Mutations in a minibinder against cell wall hydrolase autolysin

Target, cell wall hydrolase autolysin: MKVCIDIGHCPSAPGAENSHYGMSEYRFWRTFAQRLANYLNGYGHGAVIVNRETDGGGTGMTACVRACNEANADVIVALHANAFNGTASGTETLYWHSSSRGKRLAQCIQMQMVKALGLPDRGIKPITGTERGGAQLRGTVAPCVILEPFFIDNNRDYETALEHASNLCGAIAVGIANY

Starting binder: RDFNLNVLRALLRRVAAGDKDADDWLDEYAKEYGGNPNAPVTPEDAEIFKKLGRIYLASGMSVEDFLAFF

Folding the sequences together gives this model.
Amino acid sequence: MKVCIDIGHCPSAPGAENSHYGMSEYRFWRTFAQRLANYLNGYGHGAVIVNRETDGGGTGMTACVRACNEANADVIVALHANAFNGTASGTETLYWHSSSRGKRLAQCIQMQMVKALGLPDRGIKPITGTERGGAQLRGTVAPCVILEPFFIDNNRDYETALEHASNLCGAIAVGIANY
Amino acid sequence: RDFNLNVLRALLRRVAAGDKDADDWLDEYAKEYGGNPNAPVTPEDAEIFKKLGRIYLASGMSVEDFLAFF
Repeated sequence: MKVCIDIGHCPSAPGAENSHYGMSEYRFWRTFAQRLANYLNGYGHGAVIVNRETDGGGTGMTACVRACNEANADVIVALHANAFNGTASGTETLYWHSSSRGKRLAQCIQMQMVKALGLPDRGIKPITGTERGGAQLRGTVAPCVILEPFFIDNNRDYETALEHASNLCGAIAVGIANY
Repeated sequence: RDFNLNVLRALLRRVAAGDKDADDWLDEYAKEYGGNPNAPVTPEDAEIFKKLGRIYLASGMSVEDFLAFF
């Protein structure tokens, strides 16, 4: 299977942040995506990384959807991290509400991420609008999921994700392989 | 927030070597040299680095693989 690994955001607009650790969604994921690609190759899957640093740092959902569709992948996995009030916690995966393949992909990955991190299982979430990456979920041709394994603005969630980063990477690869 | 990654690396290497005085070394370093405006290590940074040292040790990563997140 050919997997599109979409690094969320870009350097000039790096997403949500953890101010205590000086970390952003983009900065956390920029090296993780290559590690995930290596695990997928070990399962006999191809990987294409969408990294908007290399295209001059485009930030809009139109650019994101175009780059993900141009990858010509069988599935799309977008790497993000949640944020809310500093104390919200847990793992969730977003899919387009009417996508049965997106739902199955989300189920496979969500189960593995919860197992790897031991954070609260917030479940898989059907998205029906343009918020929370809905434009990407709706506009992509291949089944697409958005991974939100932890709340980056929650220090304990971030510390857990960093401690288990290798396990999380392997867990996402297993979820994709079991799809 | 821009961390002094050279100092963090030095701490993590001491932790990897089993140096039981690594935290004390960092406190002394921050006290004597951490006021440098070009390469600061505040007392708050030092407490964050000590926590990162424990996370690093629990993670099983190499020092450089861990630092790649920063």

All structures and binding outcomes described here come from computation, not experiment.

1. R1Y, made in the starting binder as template, gives a much poorer predicted binder. Arg1, in the N-terminal loop, only grazes target Ser19, His20, Gly22 and Arg27. With a neutral aromatic ring in its place, no reliable complex is modelled. Such faint contacts do not explain so large an effect.

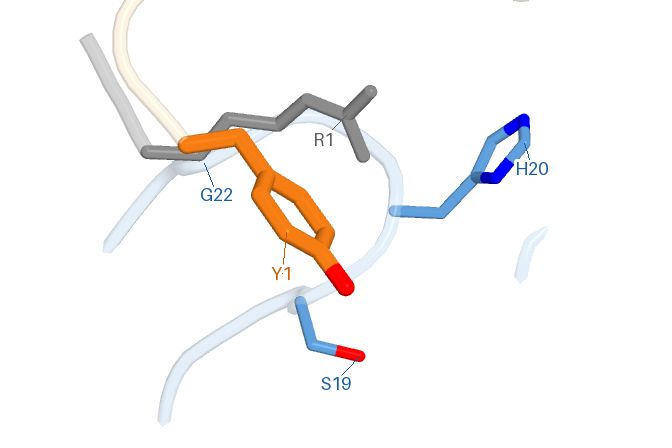
R1Y near target Ser19, His20 and Gly22, with the old side chain in gray, the new one in orange and target residues in blue. Here and below, any dashes link polar atoms that lie close in one sampled model; the discussion ignores those that don't recur across predictions.

2. E44T/D65Y is computed to be strongly unfavorable. Glu44 in helix 3 lies at the fringe of target His20, while Asp65 in helix 4 has a backbone hydrogen bond with target Arg35. The variant has no dependable docked position. Replacing an acid beside that arginine with a bulky ring may be costly, but the two mutations are not separated.

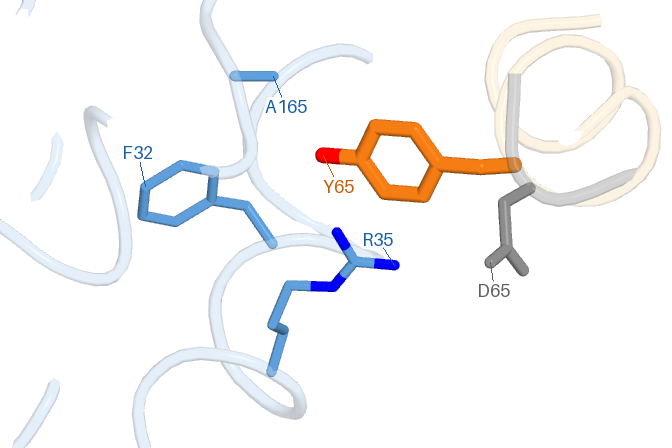
D65Y with target Phe32, Arg35 and Ala165.

3. F69W leaves predicted binding essentially unchanged, and the template is kept. Phe69 in helix 4 rests against target Phe28, Arg35, Leu162 and Ala165. Tryptophan retains these partners and reaches Thr31 and Phe32, while binder Phe70 loses target Leu162. This largely nonpolar patch seems to accept a larger ring without rewarding it.

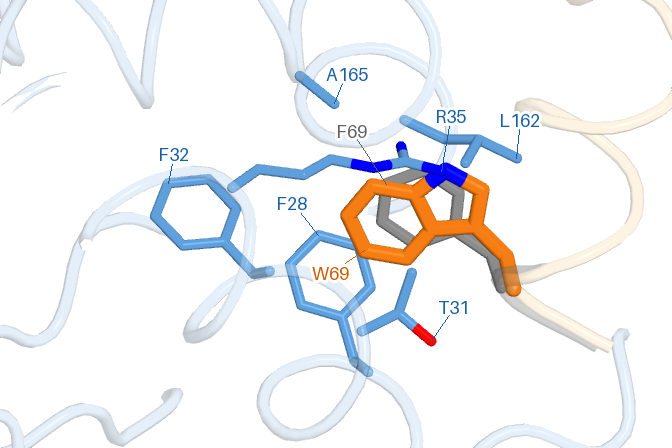
F69W among target Phe28, Thr31, Phe32, Arg35, Leu162 and Ala165.

4. The E44R/S59R variant is a far poorer predicted binder. Both positions lie in helix 3, where Glu44 skims target His20 and Ser59 sits against target Glu163. Arginine at 59 could in principle pair with that acid, yet no convincing complex emerges. Crowding at 59 or charge reversal at 44 could be responsible.

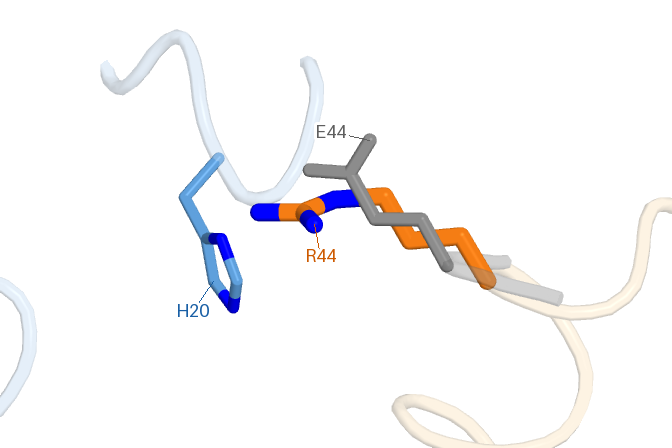
E44R beside target His20, with the variant laid onto the template's pose.

5. For S59H/F66L, the computed effect is strongly unfavorable. Histidine enlarges the small residue beside target Glu163, and leucine removes the helix 4 ring that lies against target Leu162. The variant cannot be placed with confidence, possibly because it adds bulk at one site and leaves a gap at the other.

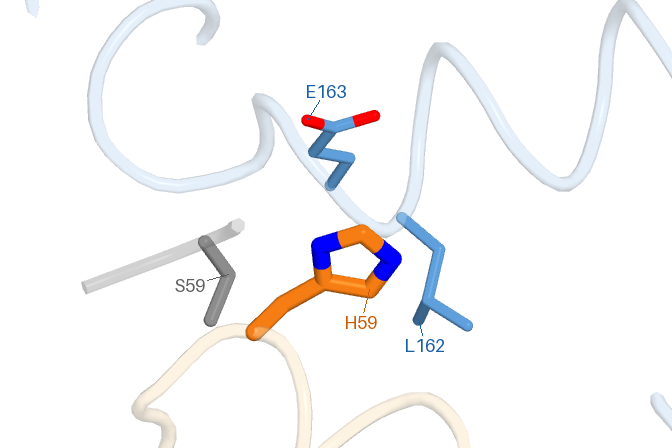
S59H with target Leu162 and Glu163.

6. I55F yields a poorer predicted binder. Ile55 in helix 3 contacts target Glu159, Leu162 and Glu163, as does phenylalanine, but the surrounding contacts shift. Binder Ser59 trades target Glu163 for a backbone-to-backbone hydrogen bond with Ser166, and binder Met61 settles against target Arg35 and Ala165. The binder also loses Asp65's hydrogen bond with Arg35 and Phe70's contact with Leu162. The ring probably reseats the binder where isoleucine fits more comfortably.

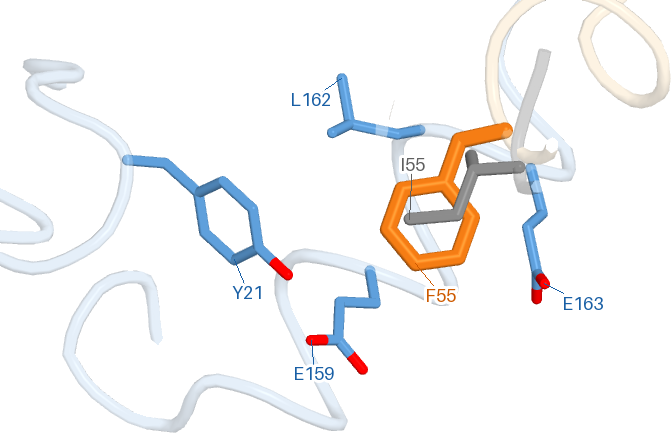
I55F with target Tyr21, Glu159, Leu162 and Glu163.

7. I48L/A58E is computed to be highly unfavorable. In helix 3 of the template, Ile48 meets the rings of target His20 and Tyr21, and Ala58 lies against target Glu163. No trustworthy binding mode is found for the variant. Glutamate at 58 would put like charges together, although the altered branching at 48 may also contribute.

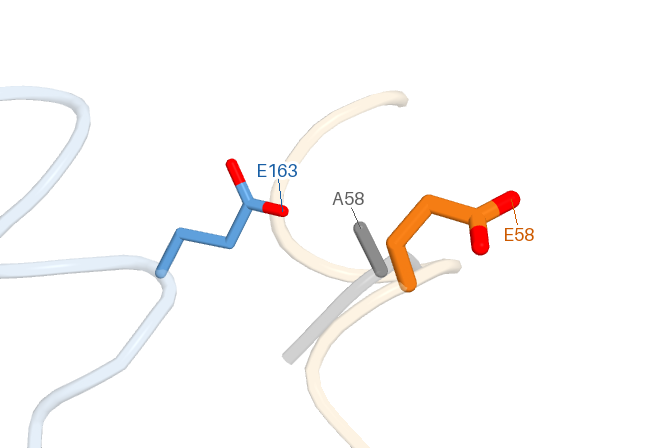
A58E beside target Glu163, with the variant laid onto the template's pose.

8. With E44H/A68S, the design becomes a poorer predicted binder. His44 remains as marginal to target His20 as glutamate is. Ala68 in helix 4 only brushes target Arg30, Thr31 and Arg35, whereas serine gains a backbone hydrogen bond with Thr31. Binder Met61 and Phe69 reach target Phe32, but the binder's Asp65 loses its bond with Arg35, Phe69 leaves Ala165, and Phe70 leaves Leu162. The gains apparently do not offset this rearrangement.

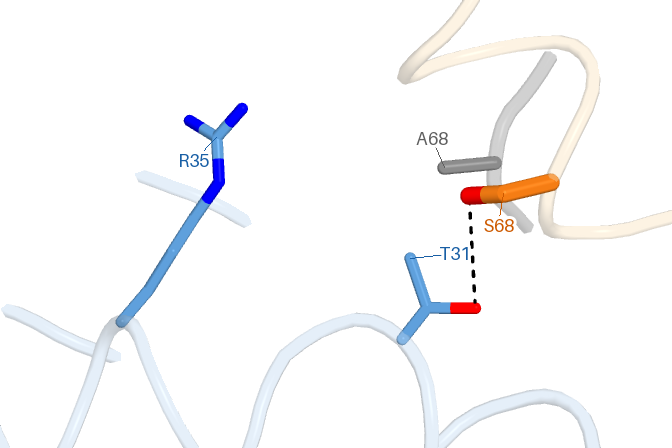
A68S with target Thr31 and Arg35.

9. A68V/F69K is a much poorer predicted binder than the template. Valine adds a branched side chain at the edge of the interface, and lysine puts a charge where Phe69 covers target Phe28, Leu162 and Ala165, next to the positive Arg35. No reliable complex results. Since tryptophan is tolerated at 69, losing the ring is a plausible cause, though valine's share is unknown.

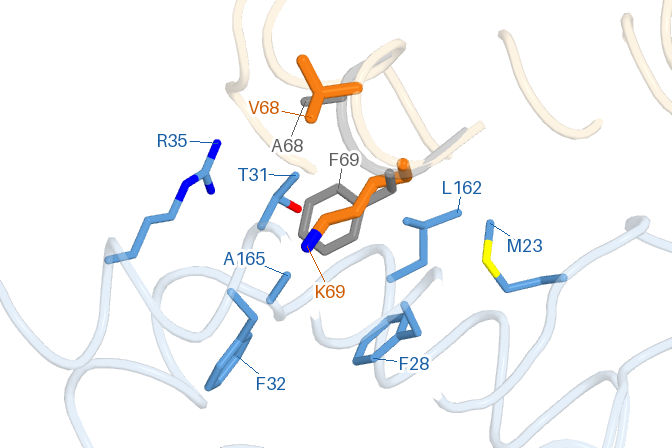
A68V/F69K with target Met23, Phe28, Thr31, Phe32, Arg35, Leu162 and Ala165.

10. The pair E44N/S59I is computed to be very unfavorable. Asparagine removes the charge near target His20, isoleucine replaces the serine against target Glu163, and the binder's placement becomes uncertain. Basic, aromatic and aliphatic replacements at 59 have now fared alike, suggesting limited room, although each comes with a second mutation.

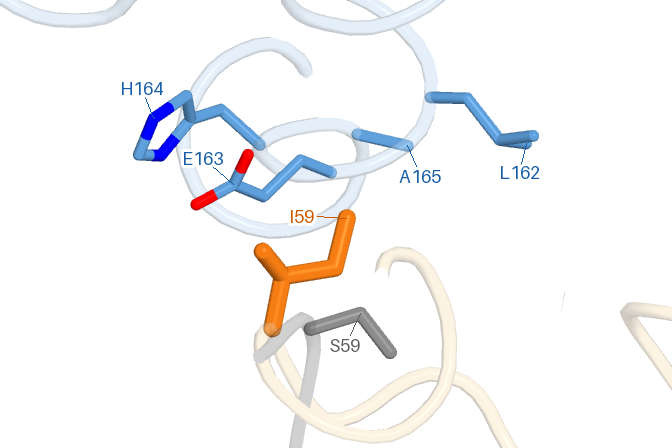
S59I near target Leu162, Glu163, His164 and Ala165, with the variant laid onto the template's pose.

11. D65E alone is computed to be unfavorable. The longer acid forms a salt bridge with target Arg35 in place of the backbone hydrogen bond. Binder Phe69 moves off target Ala165, contacting Met23 and forming a backbone hydrogen bond with Arg27. Binder Phe70 loses target Met23 and Leu162, and binder Met61 gains target Phe32. The salt bridge seems to come at the expense of how the C-terminal rings sit.

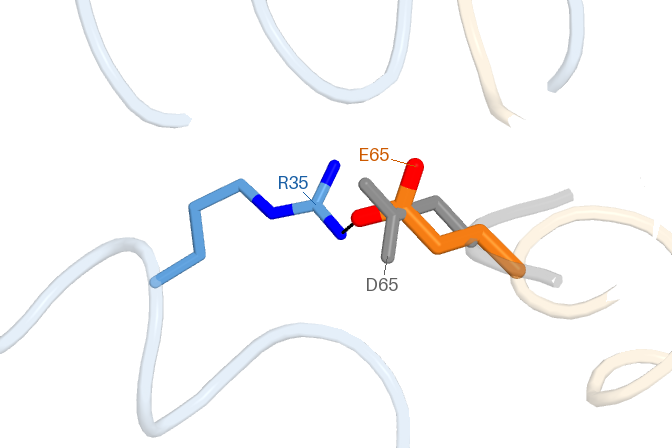
D65E with target Arg35.

12. L11Q/E32K is a far better predicted binder and becomes the template. Position 11 in helix 1 turns from nonpolar to polar, and position 32 in helix 2 from acidic to basic. Neither holds a persistent contact with the target before or after, so direct contacts do not explain the gain. An effect on the binder's fold or overall charge is possible, and neither mutation can be credited alone.

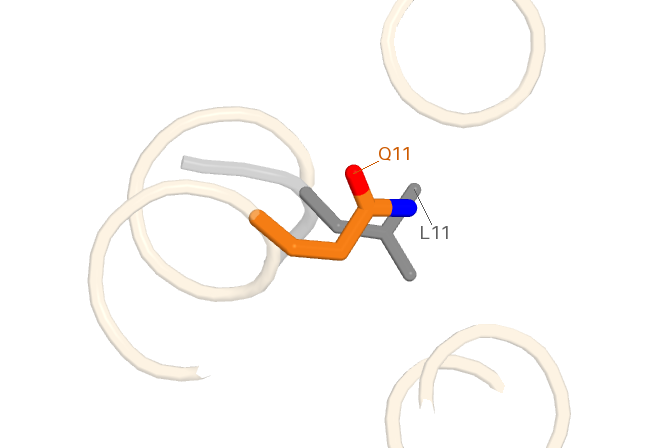
L11Q, with no target residue close enough to be drawn.

13. Adding L12M is computed to be favorable, and the template now carries L11Q/L12M/E32K. Neither leucine nor methionine at this helix 1 position stays in contact with the target. The more flexible side chain may adjust packing within the binder, but the interface offers no explanation.

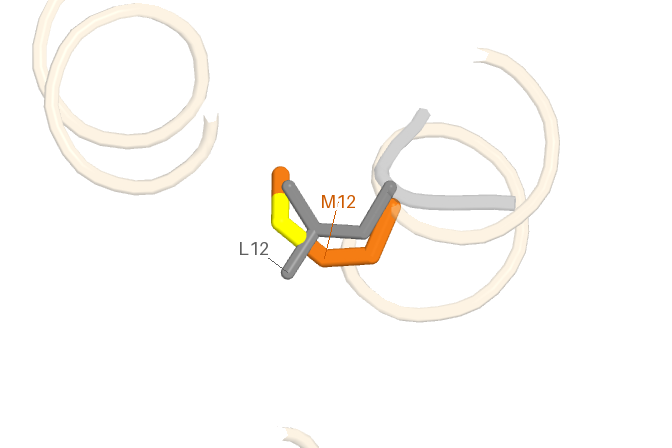
L12M, with no target residue close enough to be drawn.

14. M61L/A68L makes the new template a poorer predicted binder. Met61, in the loop before helix 4, lightly touches target Arg35, Leu162, Ala165 and Ser166, while leucine packs against Arg35 and Ala165. Leu68 keeps the contact Ala68 now has with target Thr31 and adds a backbone hydrogen bond with Arg27. Binder Asp65 gains a salt bridge with target Arg35, and binder Ser59 trades target Glu163 for a backbone bond with Ser166. Binder Phe69 leaves target Ala165, as in variants 8 and 11, so the new contacts may again disturb a better fit.

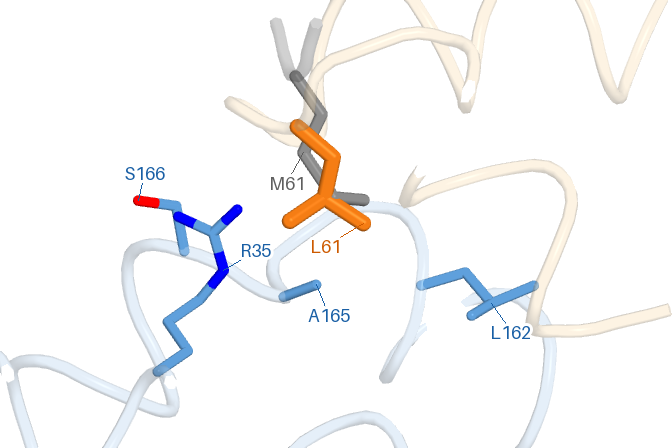
M61L with target Arg35, Leu162, Ala165 and Ser166.

15. K51M is computed to be strongly unfavorable. Lys51 in helix 3 makes only slight contact with target Tyr21 and Glu159, yet with methionine no credible complex is modelled. Methionine offers a similarly long, flexible chain without the charge, so attraction to the acidic surface around Glu159 may matter even without close contact.

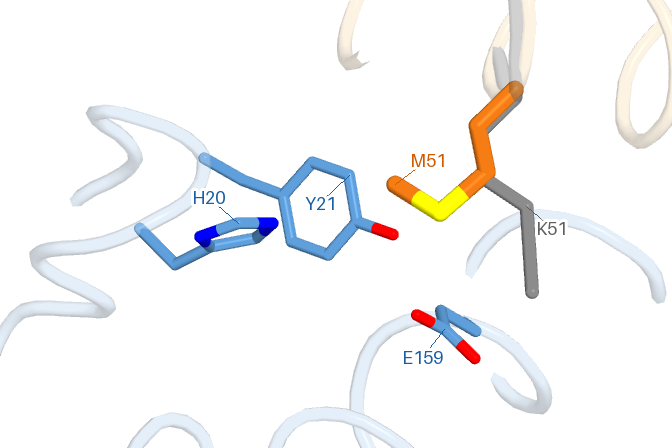
K51M near target His20, Tyr21 and Glu159, with the variant laid onto the template's pose.

16. S59R/F66V gives a far poorer predicted binder. Arginine again replaces the serine against target Glu163, and valine shrinks the side chain covering target Leu162. The variant finds no well-defined position on the target. This resembles variant 5, and again either mutation could be responsible.

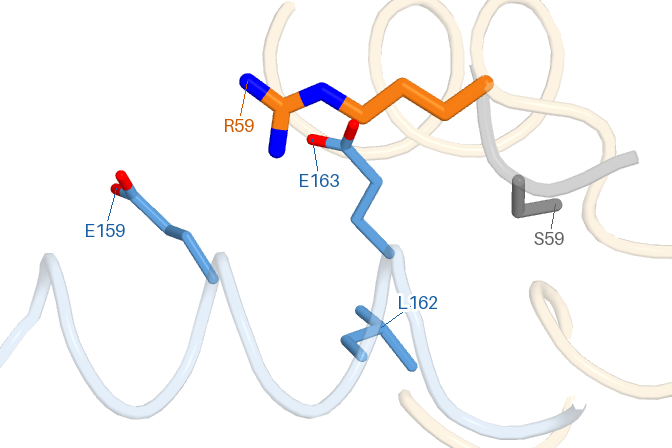
S59R near target Glu159, Leu162 and Glu163, with the variant laid onto the template's pose.

The best design is variant 13, carrying L11Q/L12M/E32K. It is a far better predicted binder than the starting sequence, and its interface is modelled with confidence.

Final binder: RDFNLNVLRAQMRRVAAGDKDADDWLDEYAKKYGGNPNAPVTPEDAEIFKKLGRIYLASGMSVEDFLAFF

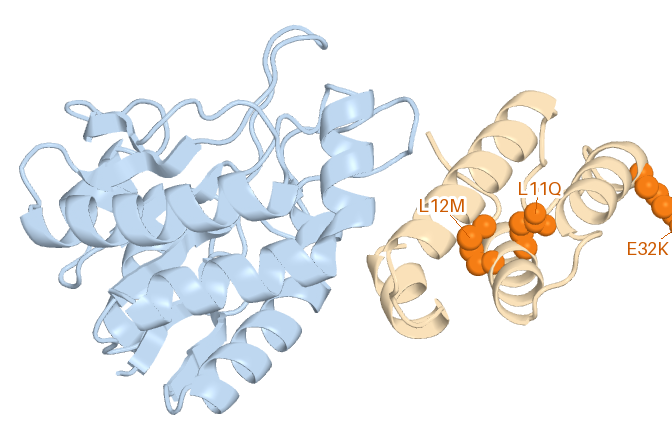
The whole final complex, with the target in pale blue, the binder in pale orange and side chains that differ from the start as orange spheres.

Against this target, the predictions favor a largely nonpolar face built from helices 3 and 4 and nearby loops. Binder Phe3, Ile48 and Leu52 cover target Tyr21, with Ile48 also meeting His20. Along the target helix bearing Glu159, Leu162 and Glu163, isoleucine is preferred to phenylalanine at binder position 55, and small residues appear to suit 58 and 59. Aromatic side chains appear to suit binder positions 66, 69 and 70: Phe66 covers target Leu162, Phe69 covers Phe28, Leu162 and Ala165, and Phe70 rests on Met23 with a backbone hydrogen bond to Arg27. Tryptophan is comparable at 69. Aspartate is preferred to glutamate at 65, beside target Arg35, and the small Ala68 rests on target Thr31.

The predictions also favor keeping binder Arg1 and Lys51 despite their faint contacts. They argue against bulk or acid near target Glu163, loss of the ring at binder position 66 or 69, and new polar bonds that displace existing packing, though much of this evidence comes from paired mutations. All computed gains arise at positions without lasting target contact, so the predictions favor preserving the binding face and varying helices 1 and 2.